# Reading a minibinder's interface with a hydrogenase maturation protease

A phenylalanine on a helix of this bacterial hydrogenase maturation protease meets two helices of a 78-residue minibinder and the loop between them. Around it lie hydrophobic and charged side chains, and the site extends to a target loop bearing prolines and a tyrosine.

Target: MLTIIGCGNLNRSDDAIGVIIAQRLQQYLAAYPHSHVQVYDCGTAGMEVMFQARGSKQLIIIDASATGSEAGAVFKVPGKELEALPEPSYNLHDFRWDHALAAGRKIFENDFPQEVIVYLIEAANLDFGWELSPAVKHSADLVFAEITAIIDR

Starting binder: MLEFIFKKLDELIEFKKRNRKLAKDLGFSKDQMKRFDEWLEMVVQLYLQGLTNLHKEYYGTDSIAETLKETFYENTKD

Backbone model:
Amino acid sequence: MLTIIGCGNLNRSDDAIGVIIAQRLQQYLAAYPHSHVQVYDCGTAGMEVMFQARGSKQLIIIDASATGSEAGAVFKVPGKELEALPEPSYNLHDFRWDHALAAGRKIFENDFPQEVIVYLIEAANLDFGWELSPAVKHSADLVFAEITAIIDR
Amino acid sequence: MLEFIFKKLDELIEFKKRNRKLAKDLGFSKDQMKRFDEWLEMVVQLYLQGLTNLHKEYYGTDSIAETLKETFYENTKD
Repeated sequence: MLTIIGCGNLNRSDDAIGVIIAQRLQQYLAAYPHSHVQVYDCGTAGMEVMFQARGSKQLIIIDASATGSEAGAVFKVPGKELEALPEPSYNLHDFRWDHALAAGRKIFENDFPQEVIVYLIEAANLDFGWELSPAVKHSADLVFAEITAIIDR
Repeated sequence: MLEFIFKKLDELIEFKKRNRKLAKDLGFSKDQMKRFDEWLEMVVQLYLQGLTNLHKEYYGTDSIAETLKETFYENTKD
């Protein structure tokens, strides 16, 4: 079982990238079914990553990054290097997928995916808006193609 | 501001209830449920502290802390 989860906010320009790729992958799977592949759009509900990943062997997470790197840069990172503990907050949307990775590993142990890869695409623009910047849009196509190649193996 | 704080507390109450119900519906093992409840309690404590911090920032005191705690646990002790 391969689970693919796109994270982001459709109202925040390049922050929508994970959701947009997940929606494209859902359309791909509707046309080319693979019974051992699941794709979820978790939006800003990073908590759901933990529940949706449970029982899968492989997990792919797709999200934007804002690290100061070149816009559209793609980082393909092993998920064991990317987990975090939550901090005091009053907004439940501040619970992100890296918090969910830490929780899922602790709660589910061997029932949590052992192979985790995170695709991060560097955002150029995170203001209110509904369009991907040209560099991020280009990188979305590259990541989509790479993930469909994984799905079709 | 108090209205906003208690609205966020209600969201936290529903968050705990919803996620515990989901864990039960998904058939968590006894050990998984124990670890999930421990994790959930940590998250609850962090969010209660966040609400207390917001109250302190706006009103200059953390006097609401015990009220938030009591209200939360009274409404989640199923």

All structures and outcomes here are computed, not measured, with each edit judged by how a model rates the predicted interface. Every candidate alters the binder and is compared with the best design so far.

## 1. F36V

What happens when F36, in the binder's second helix, becomes valine?

Result: Computed binding goes down. Phenylalanine lies against target M50, F51 and I107, whereas valine reaches only I107. The smaller side chain probably leaves this hydrophobic patch underfilled.

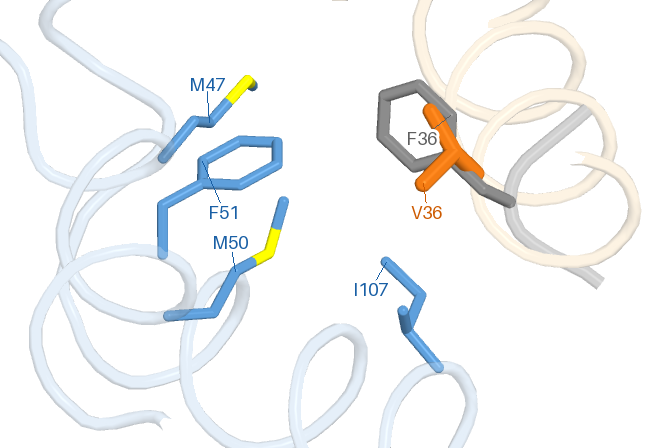
F36V beside target M47, M50, F51 and I107, with the old side chain gray, the new one orange and target residues blue. Only one of the repeated predictions is pictured each time, with dashes for its possible hydrogen bonds; the discussion ignores those that don't recur across predictions.

## 2. L12P

How does proline fare in place of L12 in the first helix?

Result: The predicted loss is large. Leucine only grazes target L92, but with proline the model cannot place the binder reliably. Proline lacks a backbone amide hydrogen and likely disrupts the helix.

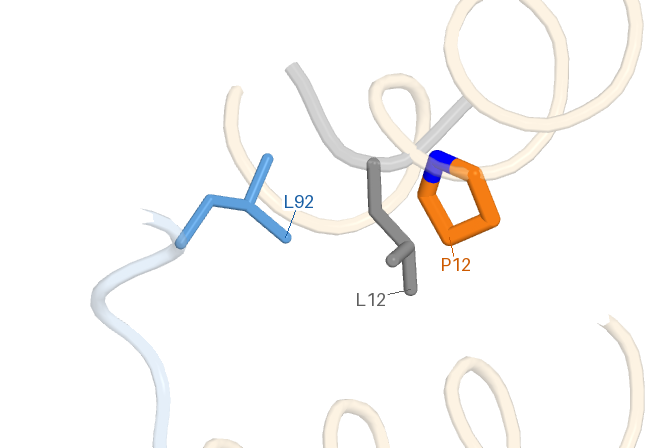
L12P laid onto the earlier design's pose, near target L92.

## 3. F15W

What does tryptophan do in place of F15 in the first helix?

Result: Computed binding goes up, and F15W is carried forward. Both rings contact target M47 and L92, and the larger one may fill the space between them better. Binder Q32 also gains contact with target F108, and binder F36 with target M47.

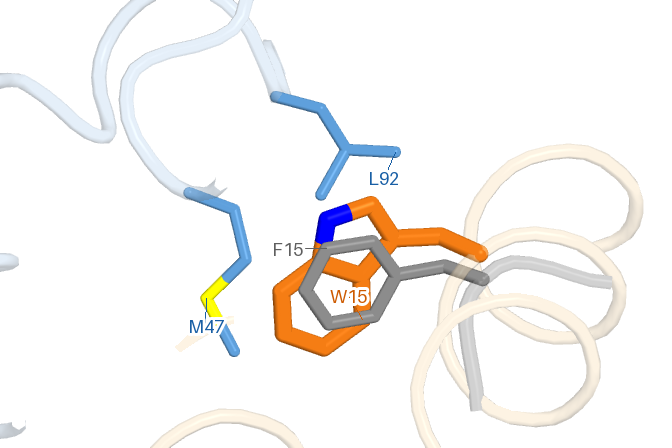
F15W with target M47 and L92.

## 4. L22R

What follows when L22, further along the first helix, becomes arginine?

Result: This candidate is more likely to bind, by the model, and L22R is kept. Arginine preserves leucine's contact with target F51 and adds a salt bridge to target E48. Its hydrocarbon stem and positive tip appear to suit a ring lying beside an acid.

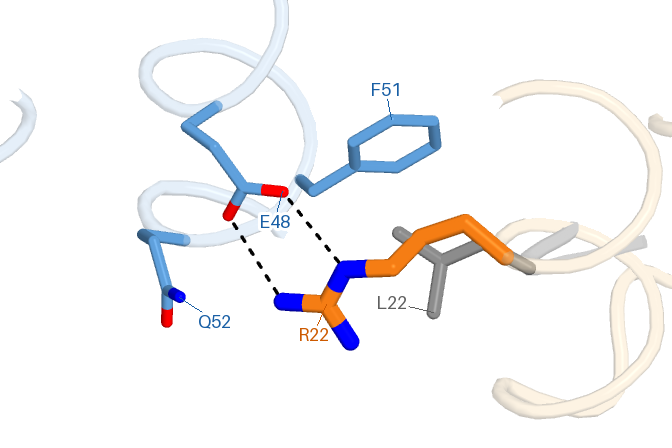
L22R with target E48, F51 and Q52.

## 5. F4K

Does it matter if F4, early in the first helix, becomes lysine?

Result: Computed binding holds about level, and F4 stays. The ring's contact with target Y90 disappears. New hydrogen bonds may compensate, from binder K8 to target N91 and from binder Y47 to the backbone of target F95.

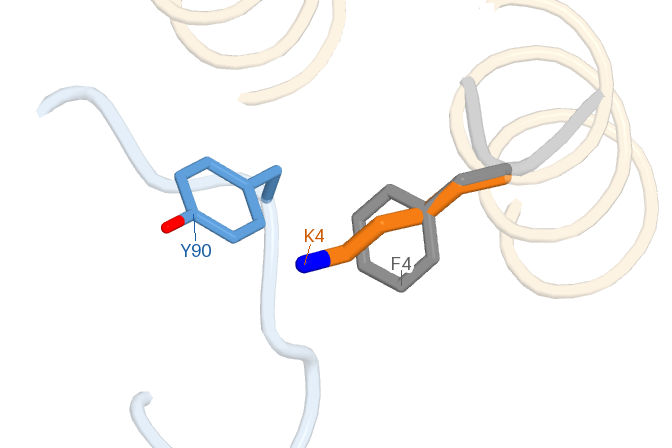
F4K near target Y90.

## 6. N19L

How does leucine compare with N19 in the first helix?

Result: There is no clear predicted change, so N19 remains. Asparagine touches target M47 and F51, leucine only F51. Binder W15 and F36 also lose contact with target M47, perhaps offsetting any benefit from a more hydrophobic side chain.

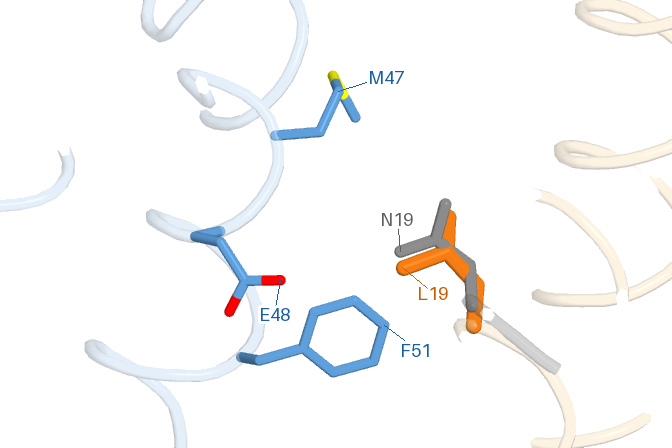
N19L with target M47, E48 and F51.

## 7. L54K

What is the effect of lysine replacing L54 in the second helix?

Result: The edit brings a predicted loss. Both side chains rest against target Y90, so the contacts do not explain it. A charged group may be less comfortable than leucine beside this ring.

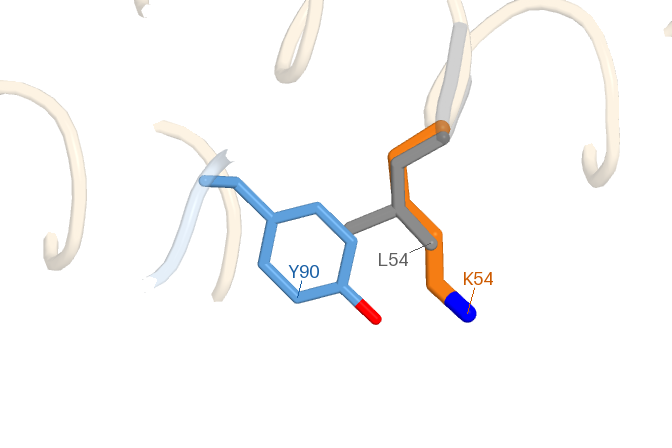
L54K beside target Y90.

## 8. F28Y

What if F28, in the binder's connecting loop, becomes tyrosine?

Result: By the model, binding is less likely. The ring still meets target F51, R54 and F108 but loses I107. The added hydroxyl may fit poorly in these largely hydrophobic surroundings.

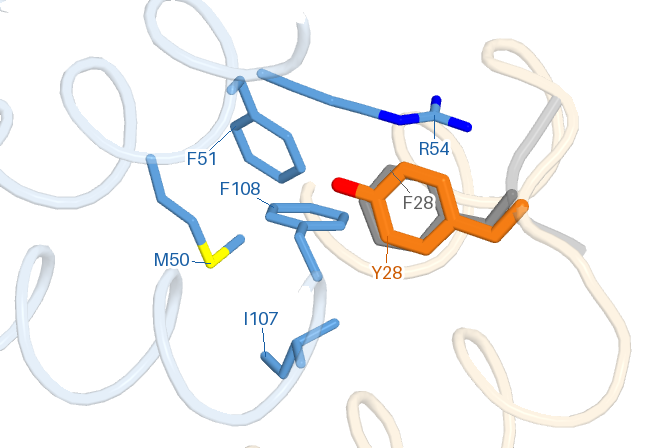
F28Y among target M50, F51, R54, I107 and F108.

## 9. L12V

How does valine fare in place of binder L12?

Result: Computed binding falls. Either residue only brushes target L92, though binder Y47 loses its hydrogen bond to the backbone of target N91. Valine and proline both favor helices less than leucine does, suggesting that this position supports the binder's fold.

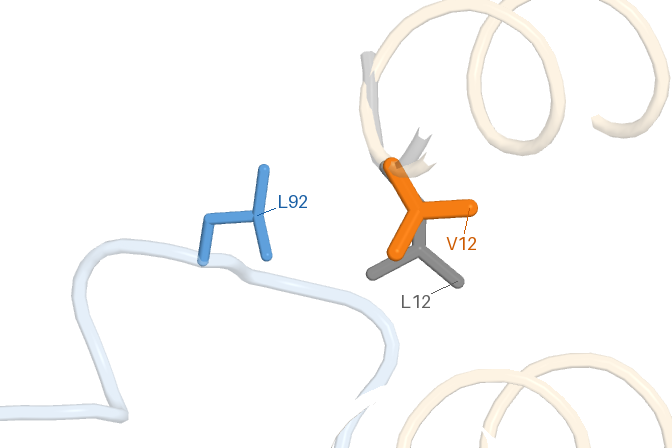
L12V near target L92.

## 10. N19I

What does isoleucine do in place of binder N19?

Result: The prediction is about the same, and the edit is not kept. Like leucine, isoleucine retains target F51 and gives up M47, while other contacts shift both ways. Extra hydrophobicity here seems to offer no net benefit.

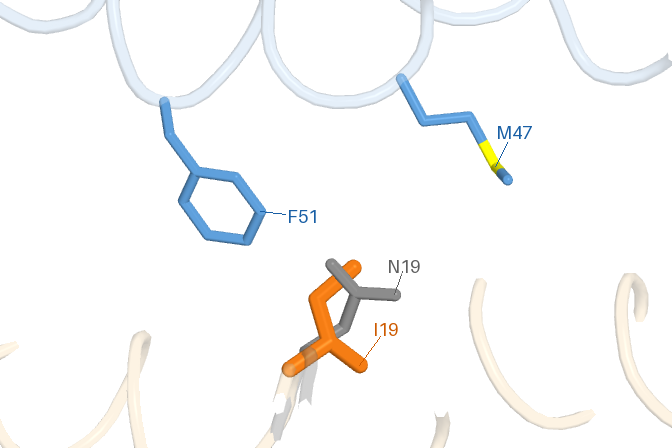
N19I with target M47 and F51.

## 11. R35V

What happens when R35, in the second helix, becomes valine?

Result: Computed binding goes down. Arginine forms a salt bridge with target E109 and hydrogen bonds to the backbone of target K106 and I107. Valine touches those last two residues but makes none of the polar links, which likely explains the loss.

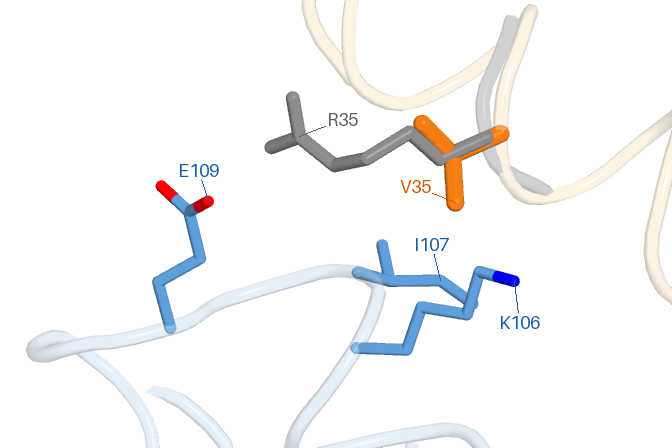
R35V with target K106, I107 and E109.

## 12. Y47R

How does arginine compare with Y47 in the second helix?

Result: This candidate is far less likely to bind, by the model. Arginine still lies along target S89, Y90 and L92, but the hydrogen bond to the backbone of target N91 is gone. This loop may prefer a flat, neutral ring to a flexible, charged chain.

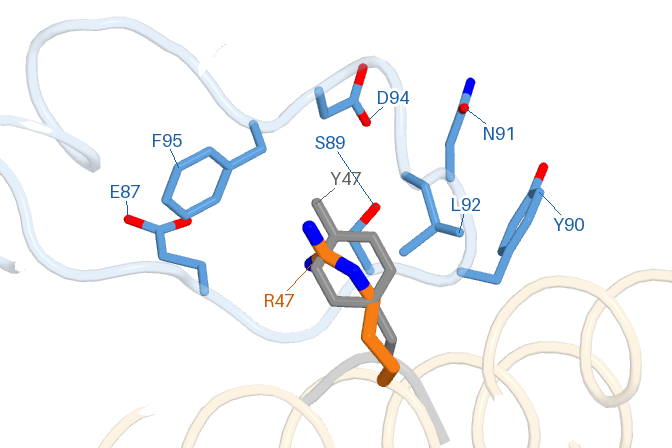
Y47R with target E87, S89, Y90, N91, L92, D94 and F95.

## 13. L40M

What follows when methionine replaces L40 in the second helix?

Result: There is a predicted gain, and L40M joins F15W and L22R. Leucine has no consistent target contact, while methionine just reaches target M47. Binder Y47 gains a hydrogen bond to the backbone of target F95, and binder F36 loses target M47. So light a touch hardly explains the gain, but the flexible chain may let its neighbors settle differently.

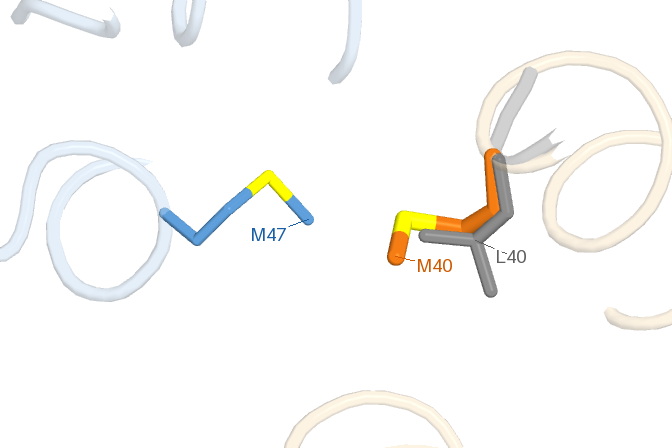
L40M near target M47.

## 14. M42F

What does phenylalanine do in place of M42 in the second helix?

Result: Computed binding is essentially unchanged, and M42 stays. Either side chain sits against target P86, and the ring finds no additional partner.

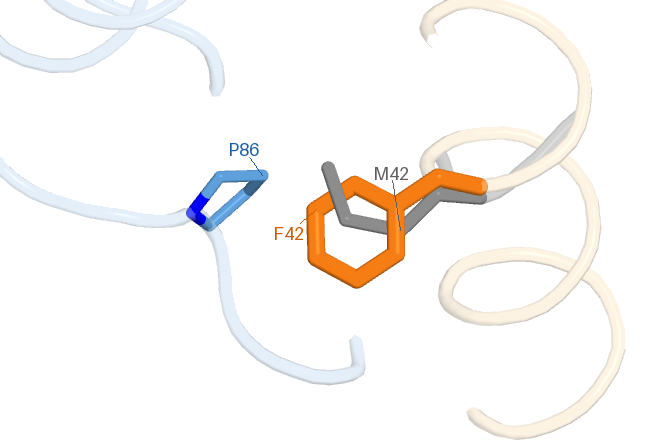
M42F beside target P86.

## 15. Y47E

What if binder Y47 becomes glutamate?

Result: Computed binding drops sharply. Glutamate hydrogen-bonds to target S89 and still touches L92, but loses target Y90 and the bond to F95's backbone. Since either charge brings a large predicted loss, tyrosine's neutral ring and reach probably matter.

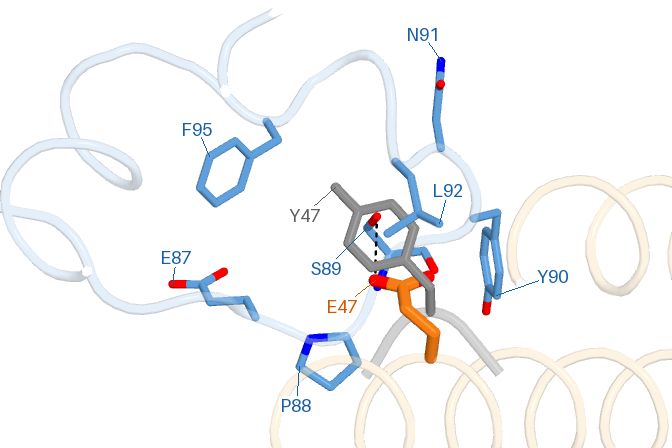
Y47E with target E87, P88, S89, Y90, N91, L92 and F95.

## 16. D25E

What is the effect of lengthening D25, in the first helix, to glutamate?

Result: The model finds binding about as likely as before, so D25 remains. Neither acid makes lasting contact with the target, consistent with a position outside the interface.

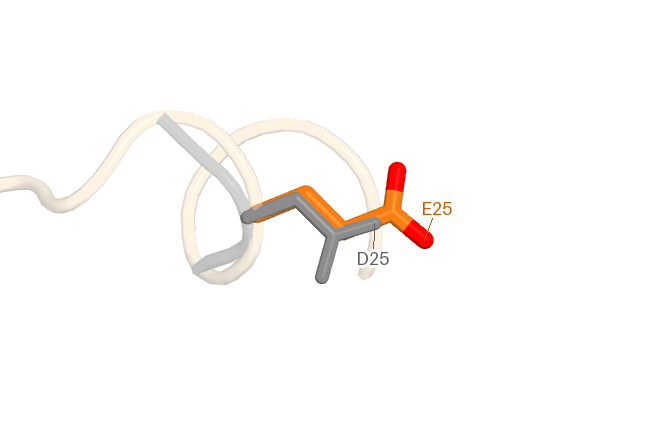
D25E, with no target residue close enough to draw.

## 17. R22W

How does tryptophan fare in place of binder R22?

Result: A large predicted loss follows. Tryptophan touches target E48 and F51 but cannot form the salt bridge, and binder N19 loses target M47 and F51. The missing charge and added bulk may both contribute.

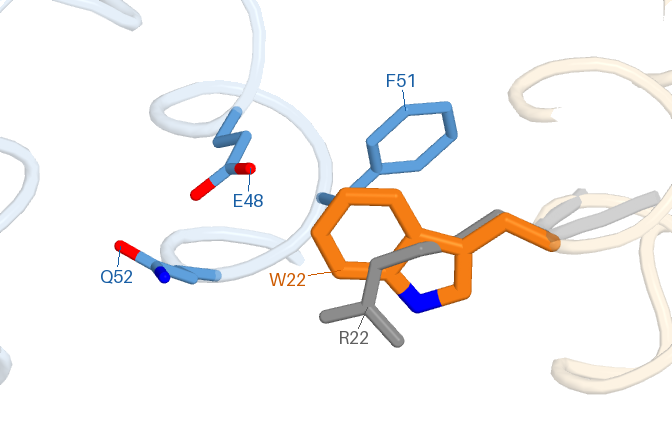
R22W with target E48, F51 and Q52.

## The final design

The best design overall is F15W+L22R+L40M, with a confidently modelled interface and a large predicted gain over the start.

Final binder: MLEFIFKKLDELIEWKKRNRKRAKDLGFSKDQMKRFDEWMEMVVQLYLQGLTNLHKEYYGTDSIAETLKETFYENTKD

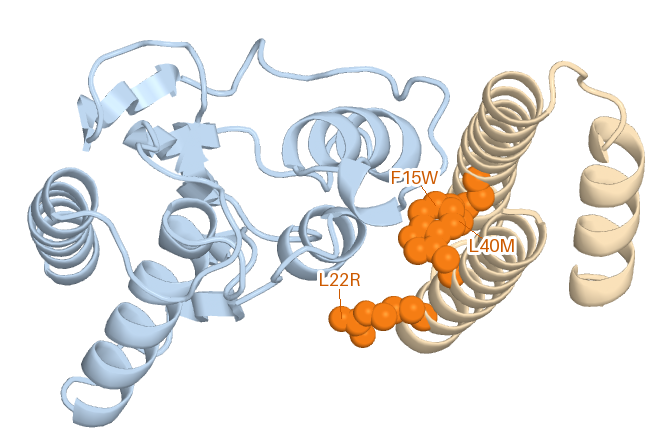
The final complex, with the target pale blue, the binder pale orange and the side chains of F15W+L22R+L40M as orange spheres.

## What this target wants

The predictions favor aromatic side chains over the target's hydrophobic surface: binder W15 against target M47 and L92, and binder F28 and F36 around target F51 and I107. Along the target's S89 to F95 stretch, they favor tyrosine at binder position 47, combining a ring with a hydrogen bond to the backbone. Binder W39 and L46 also contact the target broadly, but go untested.

Arginine is favored at binder positions 22 and 35, opposite target E48 and E109. In supporting roles, the model prefers leucine at binder position 12 and methionine at 40, while positions 4, 19, 25 and 42 tolerate the edits tried.

In the binder, the predictions argue against charge at 47, lysine at 54, a smaller side chain at 36, a hydroxyl on the ring at 28, poor helix formers at 12, and giving up either salt bridge.